Antibody Fv variants against a thioredoxin-like fold protein

The target is a thioredoxin-like fold domain-containing protein from the Terrabacteria group: MNIKLVQKIKLDGNSCRKSAKVLNELKELNLLDKIDEIIAADERQQSDSKGFDLAKKYNVSSAPFFIVEKEGTTKIYTAYYRFMKDVFNIIVSEEDEISEMMAQNPELDYI

The starting antibody Fv comprises heavy and light variable domains: VH: QVQLVQSGAEVKKPGASVKVSCKGSGYTFSDYYIHWVRQAPGQRLEWIGEIIPALGLAYYNQKFKGRVTLTVDISASTAYMELSSLRSEDTAVYYCARQPSRLILNGGMDVWGQGTLVTVSS VL: DVVMTQSPLSLPVTPGEPASISCRSSQSLYSFFEYDALNWYLQKPGQSPQLLIYGASNRASGVPDRFSGSGSGTDFTLKISRVEAEDVGVYYCMQDLDDPATFGQGTKVEIK

Predicted complex (target, then binder):
Amino acid sequence: MNIKLVQKIKLDGNSCRKSAKVLNELKELNLLDKIDEIIAADERQQSDSKGFDLAKKYNVSSAPFFIVEKEGTTKIYTAYYRFMKDVFNIIVSEEDEISEMMAQNPELDYI
Amino acid sequence: QVQLVQSGAEVKKPGASVKVSCKGSGYTFSDYYIHWVRQAPGQRLEWIGEIIPALGLAYYNQKFKGRVTLTVDISASTAYMELSSLRSEDTAVYYCARQPSRLILNGGMDVWGQGTLVTVSS
Amino acid sequence: DVVMTQSPLSLPVTPGEPASISCRSSQSLYSFFEYDALNWYLQKPGQSPQLLIYGASNRASGVPDRFSGSGSGTDFTLKISRVEAEDVGVYYCMQDLDDPATFGQGTKVEIK
């Protein structure tokens, strides 16, 4: 199984915030090393960017997205939690995350 | 209790720099992104940028890029915003605010600092 | 930049009456993370902003249930089922999908 992440690189040479947040969460989950390639859709290299070529090939209008190649088949993921469930068998519940956040004692006062 | 406490008001001359601090307490600092937002008198809120403490990566509103630097000191649970080449138009209240880093929460800026007035006058 | 447009900009209300604030974005806010990246903030007079609604429809901790958010894509609404005196202030919608993050103009809610 081969996993590629396509991310947008902005004109200033940095990845977009969405891609950075994806990488941050994958790092925290010890899954970052499961990503075989990180491919740039680089705004500085319009016509020569592999990421824009792959976006065009797979008819994807925005980055980030995942390309998963397994046993001769290719599946494109434009939805983060669908990817996490299908590829890593990780089911992330909003209720569980809210409970974990509340356990860190976040008191938000409406005054 | 969770809070963000900012450094005190500053009066600066045009061309100077200002560095505002934002100290978090009552929570795990690196579990949250830190945003900086300003509000000039009578104006809407304006996003300056964001820093991801765990990665040490900062993202800027292009309007301010080249003049603003965001940093963190995780061991001190403190974020900093430095704005250089100050102009009178930079007179505003500057806020820091935290956002949960867990993507499923899709959370907003849930705790804000008290604000720091920066006055730039000739 | 994504343009966020609020209406009305001024909303005088009678306590106990409902209020509704519209927010429209210049592009869809539905994200790769499977939610609309639209938040609502209230700035009471002399205070820092406070989060009311995140992800278009989720109330932040401690926010009274008279506040509700709805909408998707480009059109969003904040409703207050029964306005109370403590609800006065300026309401902002904010998108956090694309750089830079941007706010609406604000809607000033005041008692008439």

The site centres on a target helix bearing the basic R17, K18 and K21 and the acidic E25 and E28, beside a patch around Y80 and Y81. Antibody residues are labelled heavy or light, and numbering is sequential along each chain. All structures and binding effects are computed from modelled interfaces, not measured. Each step is compared with the parent sequence, the best design up to that point.

Step 1 introduces heavy Y33F/I104L. Heavy Y33 rests against target K21, while I104, in CDR-H3, contacts target Y81, V92, E94 and E97. The pair is predicted to strengthen binding and is carried forward. In a shifted pose, heavy F33 still meets target K21, and heavy L104 lies among target E25, Y80, Y81, M84 and V92. Leucine may fit this largely hydrophobic patch better, although neither mutation is tested alone.

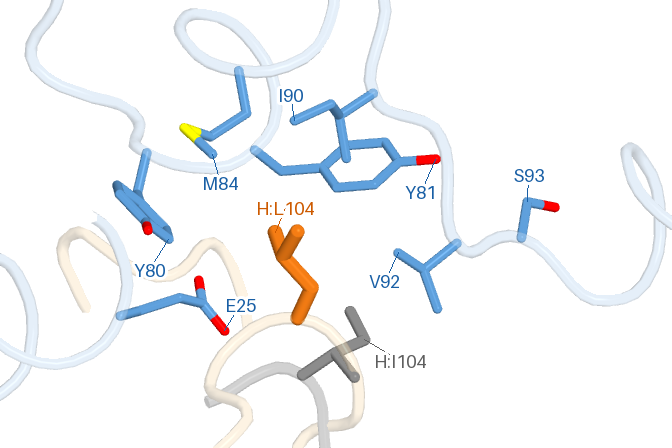
Heavy I104L near target Y80, Y81, M84 and V92, with the old side chain gray, the new one orange and target residues blue. In every panel, a dashed line is a polar contact in that particular model; some don't hold up in repeat predictions, and the text doesn't count them.

Step 2 combines heavy L104G, at that same patch, with light E34D. Light E34 touches target A79 and Y81 and hydrogen-bonds to the backbone of Y81 and R82. Predicted binding is weaker. The glycine makes only backbone hydrogen bonds, with target V92 and E94, and the shorter aspartate no longer reaches R82. Lost packing and lost reach could both contribute.

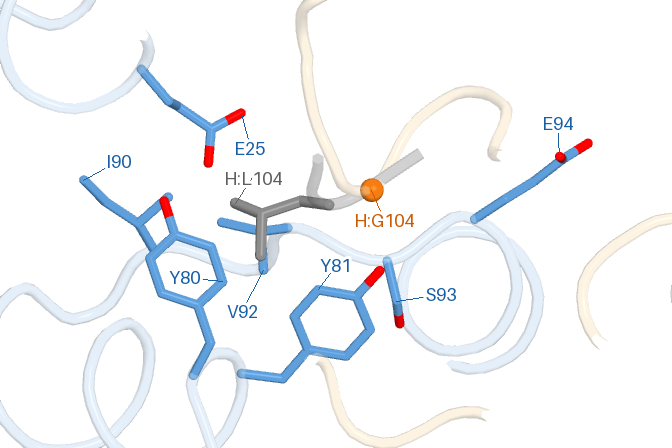
Heavy L104G with target Y80, Y81, V92 and E94.

In step 3, heavy L104I returns isoleucine to the hydrophobic patch, and light D96T replaces a salt-bridge partner of target R17. The variant comes out behind in the prediction. The isoleucine packs against target Y81 and V92 but misses Y80 and M84, while the threonine has only a backbone hydrogen bond with R17. Either the narrower packing or the missing charge may be responsible.

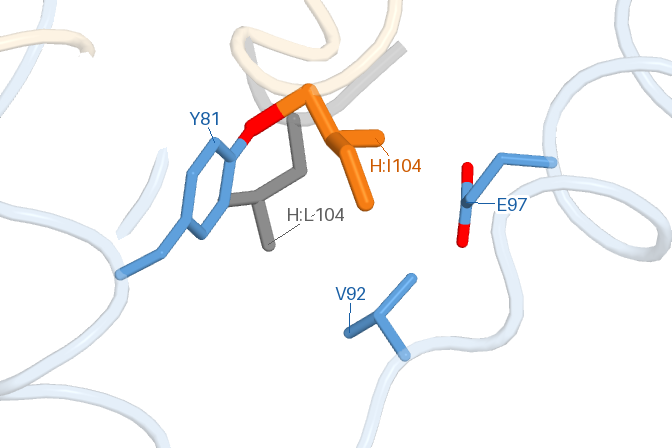
Heavy L104I near target Y81, V92 and E97, with the old binder superposed on the new pose.

Step 4 tests heavy E50R/L55W in CDR-H2, where E50 forms salt bridges with target R17 and K21, and L55 lies against target N24. Predicted binding is much weaker. The variant cannot be placed reliably, so its contacts are unknown. Repulsion between the new arginine and the basic helix is plausible, and the bulky tryptophan may add strain.

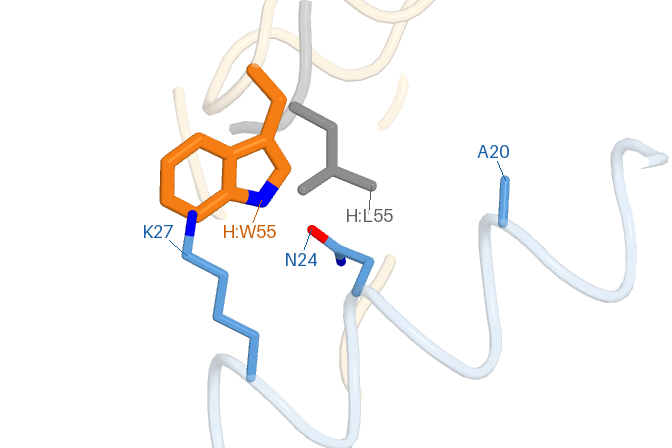
Heavy L55W near target A20, N24 and K27, with the variant superposed on the earlier pose.

Step 5 pairs heavy S101N with light D96K. The serine hydrogen-bonds to target E28, and the aspartate pairs with target R17. These mutations are predicted to weaken binding greatly. Again no dependable pose emerges. A lysine facing target R17 is the likelier cause on chemical grounds, but the asparagine's share is unresolved.

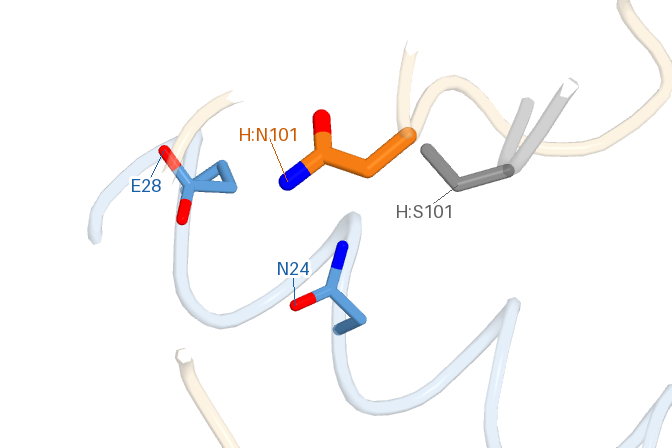
Heavy S101N with target N24 and E28.

Step 6 makes heavy Y59I/S101T. Heavy Y59 hydrogen-bonds to target S15 and covers C16, R17 and A20, while heavy S101 bonds to target E28. The variant is predicted to bind more weakly. Threonine preserves the bond to E28, but isoleucine retains only the R17 contact. Despite new contacts elsewhere, this suggests that the tyrosine's ring and hydroxyl are missed.

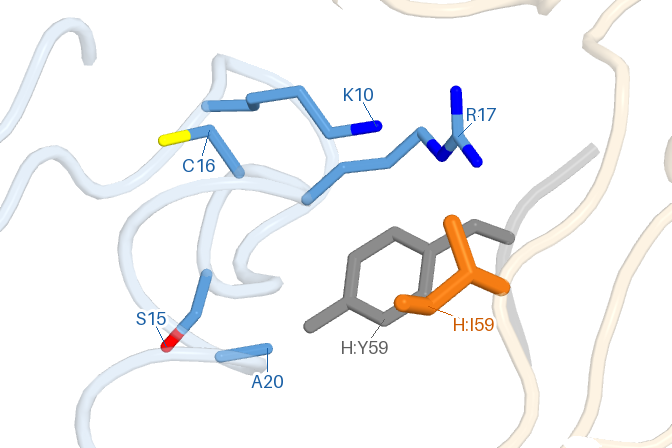
Heavy Y59I with target S15, C16, R17 and A20.

Heavy Y59D and light D96W, in step 7, both replace residues that contact target R17. The variant comes out far behind in the prediction. Heavy D59 gains a salt bridge with target K10, but light W96 offers R17 only a backbone hydrogen bond. The pose shifts, and heavy W47, light F32 and light F33 each lose some packing. The new ion pair apparently cannot offset this disruption.

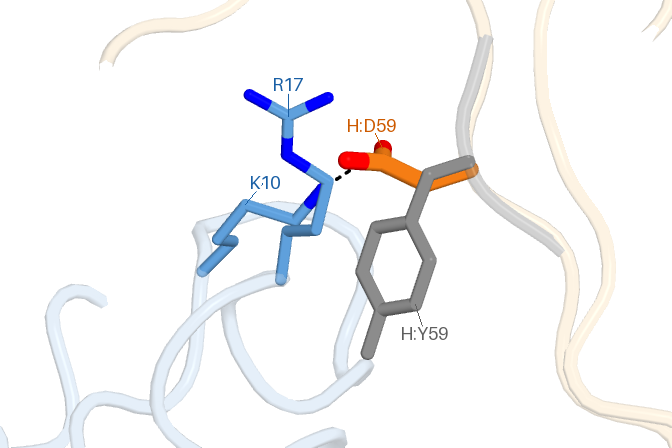
Heavy Y59D near target K10 and R17, with the old binder superposed on the new pose.

Step 8 examines heavy F33I/L55V, whose original side chains rest on target K21 and N24, respectively. Predicted binding is much weaker. Both replacements merely graze the helix, and heavy I52 loses contact with target A20 and N24. The smaller, beta-branched side chains probably lack the reach to keep this surface closed.

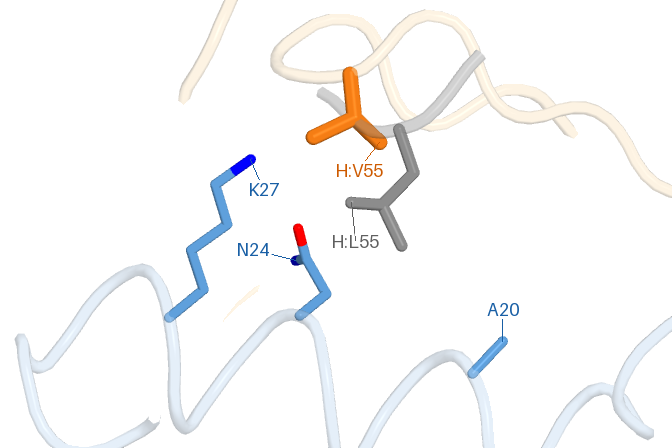
Heavy L55V with target A20, N24 and K27.

Step 9 introduces heavy F29L/R102S. Heavy F29 has no consistent target contact, whereas R102 forms a salt bridge with target E25. The variant is predicted to bind more tightly and becomes the parent sequence. Heavy L29 likewise makes no lasting contact, and S102 only brushes target E25. The salt bridge thus appears dispensable, but the contacts do not explain the gain.

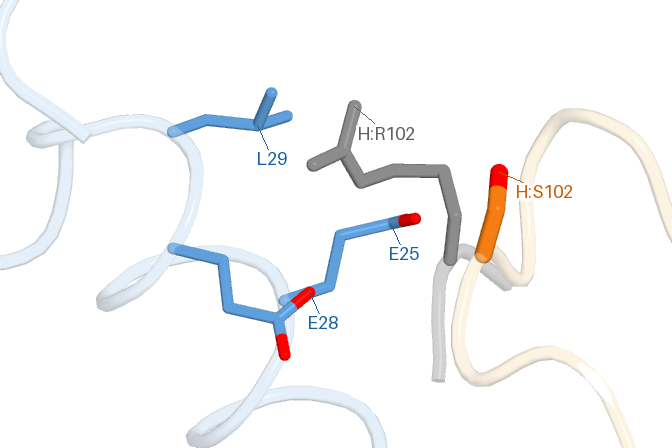
Heavy R102S with target E25, E28 and L29.

Step 10 joins heavy F33D to light E34G. The phenylalanine lies against target K21, and the glutamate engages the backbone of target Y81 and R82. Together they are predicted to weaken binding greatly. The pose moves: heavy D33 forms a salt bridge with target K21, light G34 leaves the Y81 patch, and heavy I52 parts from the helix. An added charge pair seems a poor exchange for the lost packing and hydrogen bonds.

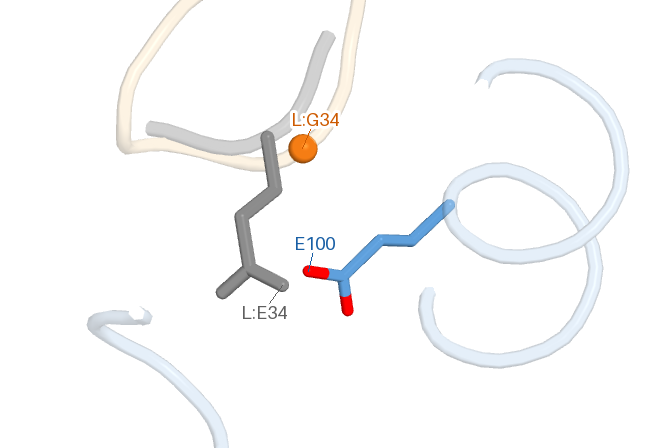
Light E34G near target E100, with the old binder superposed on the new pose.

Step 11 is the single mutation light P100S, at a CDR-L3 proline with no persistent target contact. It comes out ahead in the prediction and is retained. The serine only skims target R17, but light D98 gains a backbone hydrogen bond with that arginine as light D99 gives up its salt bridge and packing there. Removing proline may let the loop settle more favorably.

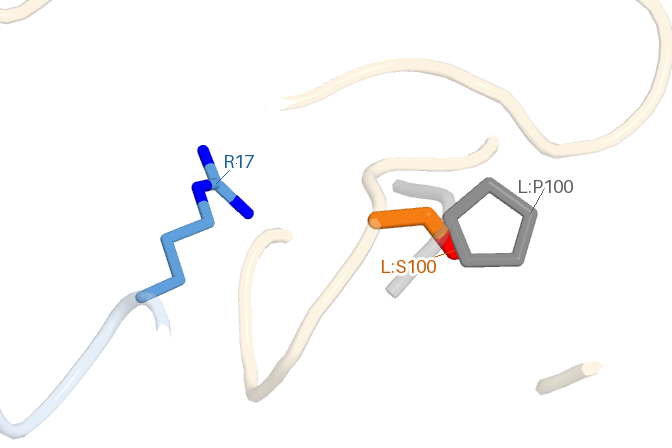
Light P100S with target R17.

In step 12, heavy S101M replaces a serine that now makes only glancing contact with target N24 and E25. Predicted binding is essentially unchanged, and the parent sequence stands. Methionine reaches target E28, but nonpolar contact with an acidic residue probably offers little.

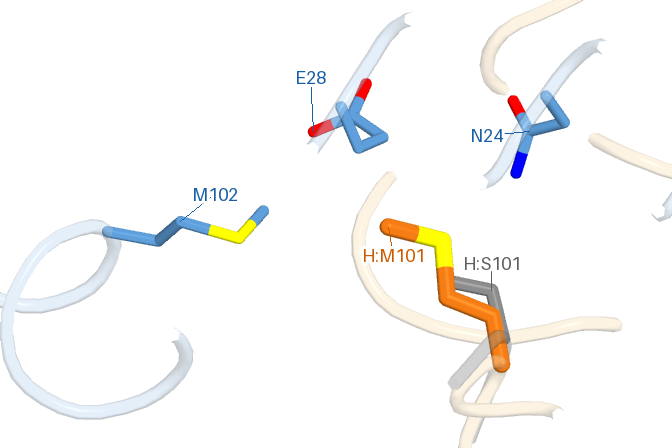
Heavy S101M with target N24, E28 and M102.

Step 13 applies heavy F33D and light E34G to the current parent sequence, where the original residues still engage target K21 and the Y81 patch. The variant is predicted to bind far more weakly. The aspartate again pairs with target K21, the glycine scarcely reaches Y81, and heavy W47 and I52 lose contact with target R17 and A20, respectively. The explanation offered for step 10 fits, although the mutations remain unseparated.

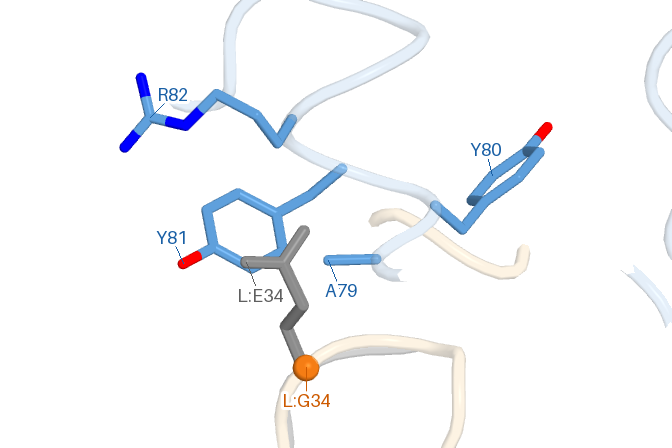
Light E34G with target A79, Y80, Y81 and R82.

Step 14 tests light F33D, at a CDR-L1 ring that sits among target K18, V22 and Y80. Predicted binding is weaker. The aspartate forms a salt bridge with K18 and a hydrogen bond to the Y80 backbone, while light F32 loses target F66 and light E34 loses its bond to target Y81. This partly hydrophobic surface seems better served by an aromatic ring than by a charge.

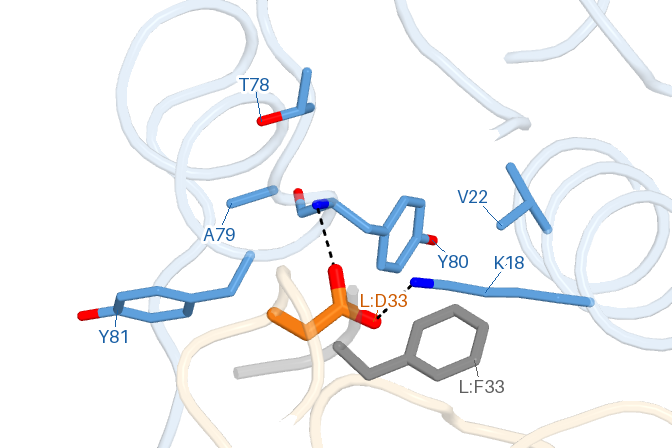
Light F33D with target K18, V22, Y80 and Y81.

Step 15 makes heavy Q99Y/S102Y, replacing residues in marginal contact with target K21 and E25, respectively. The variant comes out behind in the prediction. Neither tyrosine gains a firm contact, while heavy L103 loses target V22 and heavy L104 loses target E25. The added bulk may displace CDR-H3.

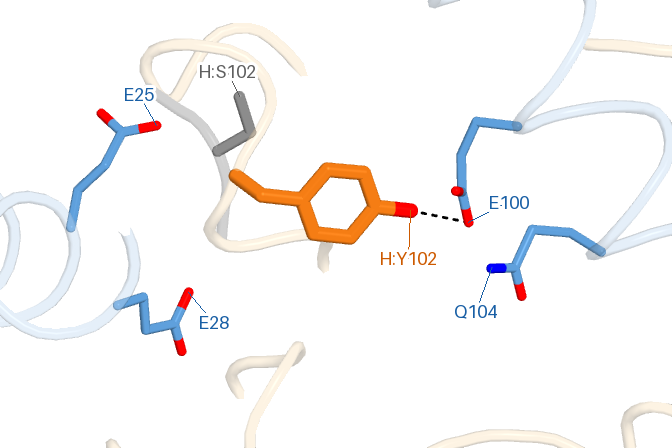
Heavy S102Y near target E25, E28 and E100, with the old binder superposed on the new pose.

The best design is that of step 11, carrying heavy F29L/Y33F/R102S/I104L and light P100S. Its predicted binding is much stronger than that of the starting Fv, and its interface is modelled with confidence.

Its sequence is: VH: QVQLVQSGAEVKKPGASVKVSCKGSGYTLSDYFIHWVRQAPGQRLEWIGEIIPALGLAYYNQKFKGRVTLTVDISASTAYMELSSLRSEDTAVYYCARQPSSLLLNGGMDVWGQGTLVTVSS VL: DVVMTQSPLSLPVTPGEPASISCRSSQSLYSFFEYDALNWYLQKPGQSPQLLIYGASNRASGVPDRFSGSGSGTDFTLKISRVEAEDVGVYYCMQDLDDSATFGQGTKVEIK

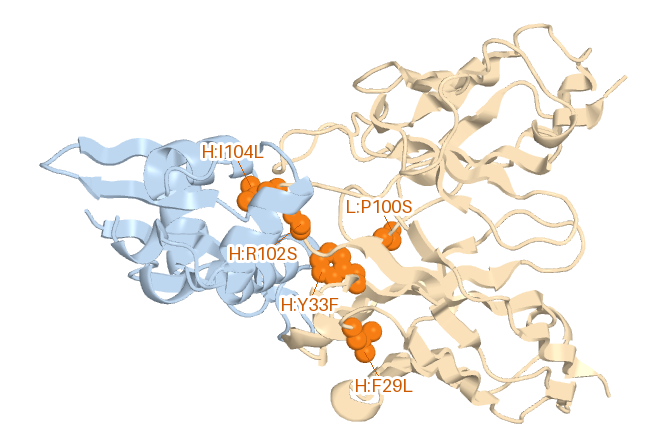
The final complex, with the target pale blue, the binder pale orange and side chains that differ from the start as orange spheres.

The predictions favor a binder that meets the target's basic residues with both acids and aromatic rings. Heavy E50 and light D96, D98 and D99 supply charge around target K10, R17, K18 and K21, while heavy F33, W47 and Y59 pack against K21 or R17, and heavy I52 and L55 cover target A20 and N24. Around target V22, Y80 and M84, the preferred partners are hydrophobic: light F32 and F33, and heavy L103 and L104. Light E34 has the length to reach the backbone of both target Y81 and R82.

At the periphery, the predictions favor serine over proline at light 100 and accommodate serine at heavy 102. They disfavor positive charge facing target R17, acids in place of the packing rings, shortened contact residues and paired tyrosines at heavy 99 and 102. Because most mutations are tested in pairs, the individual preferences are clearest at light 33 and 100.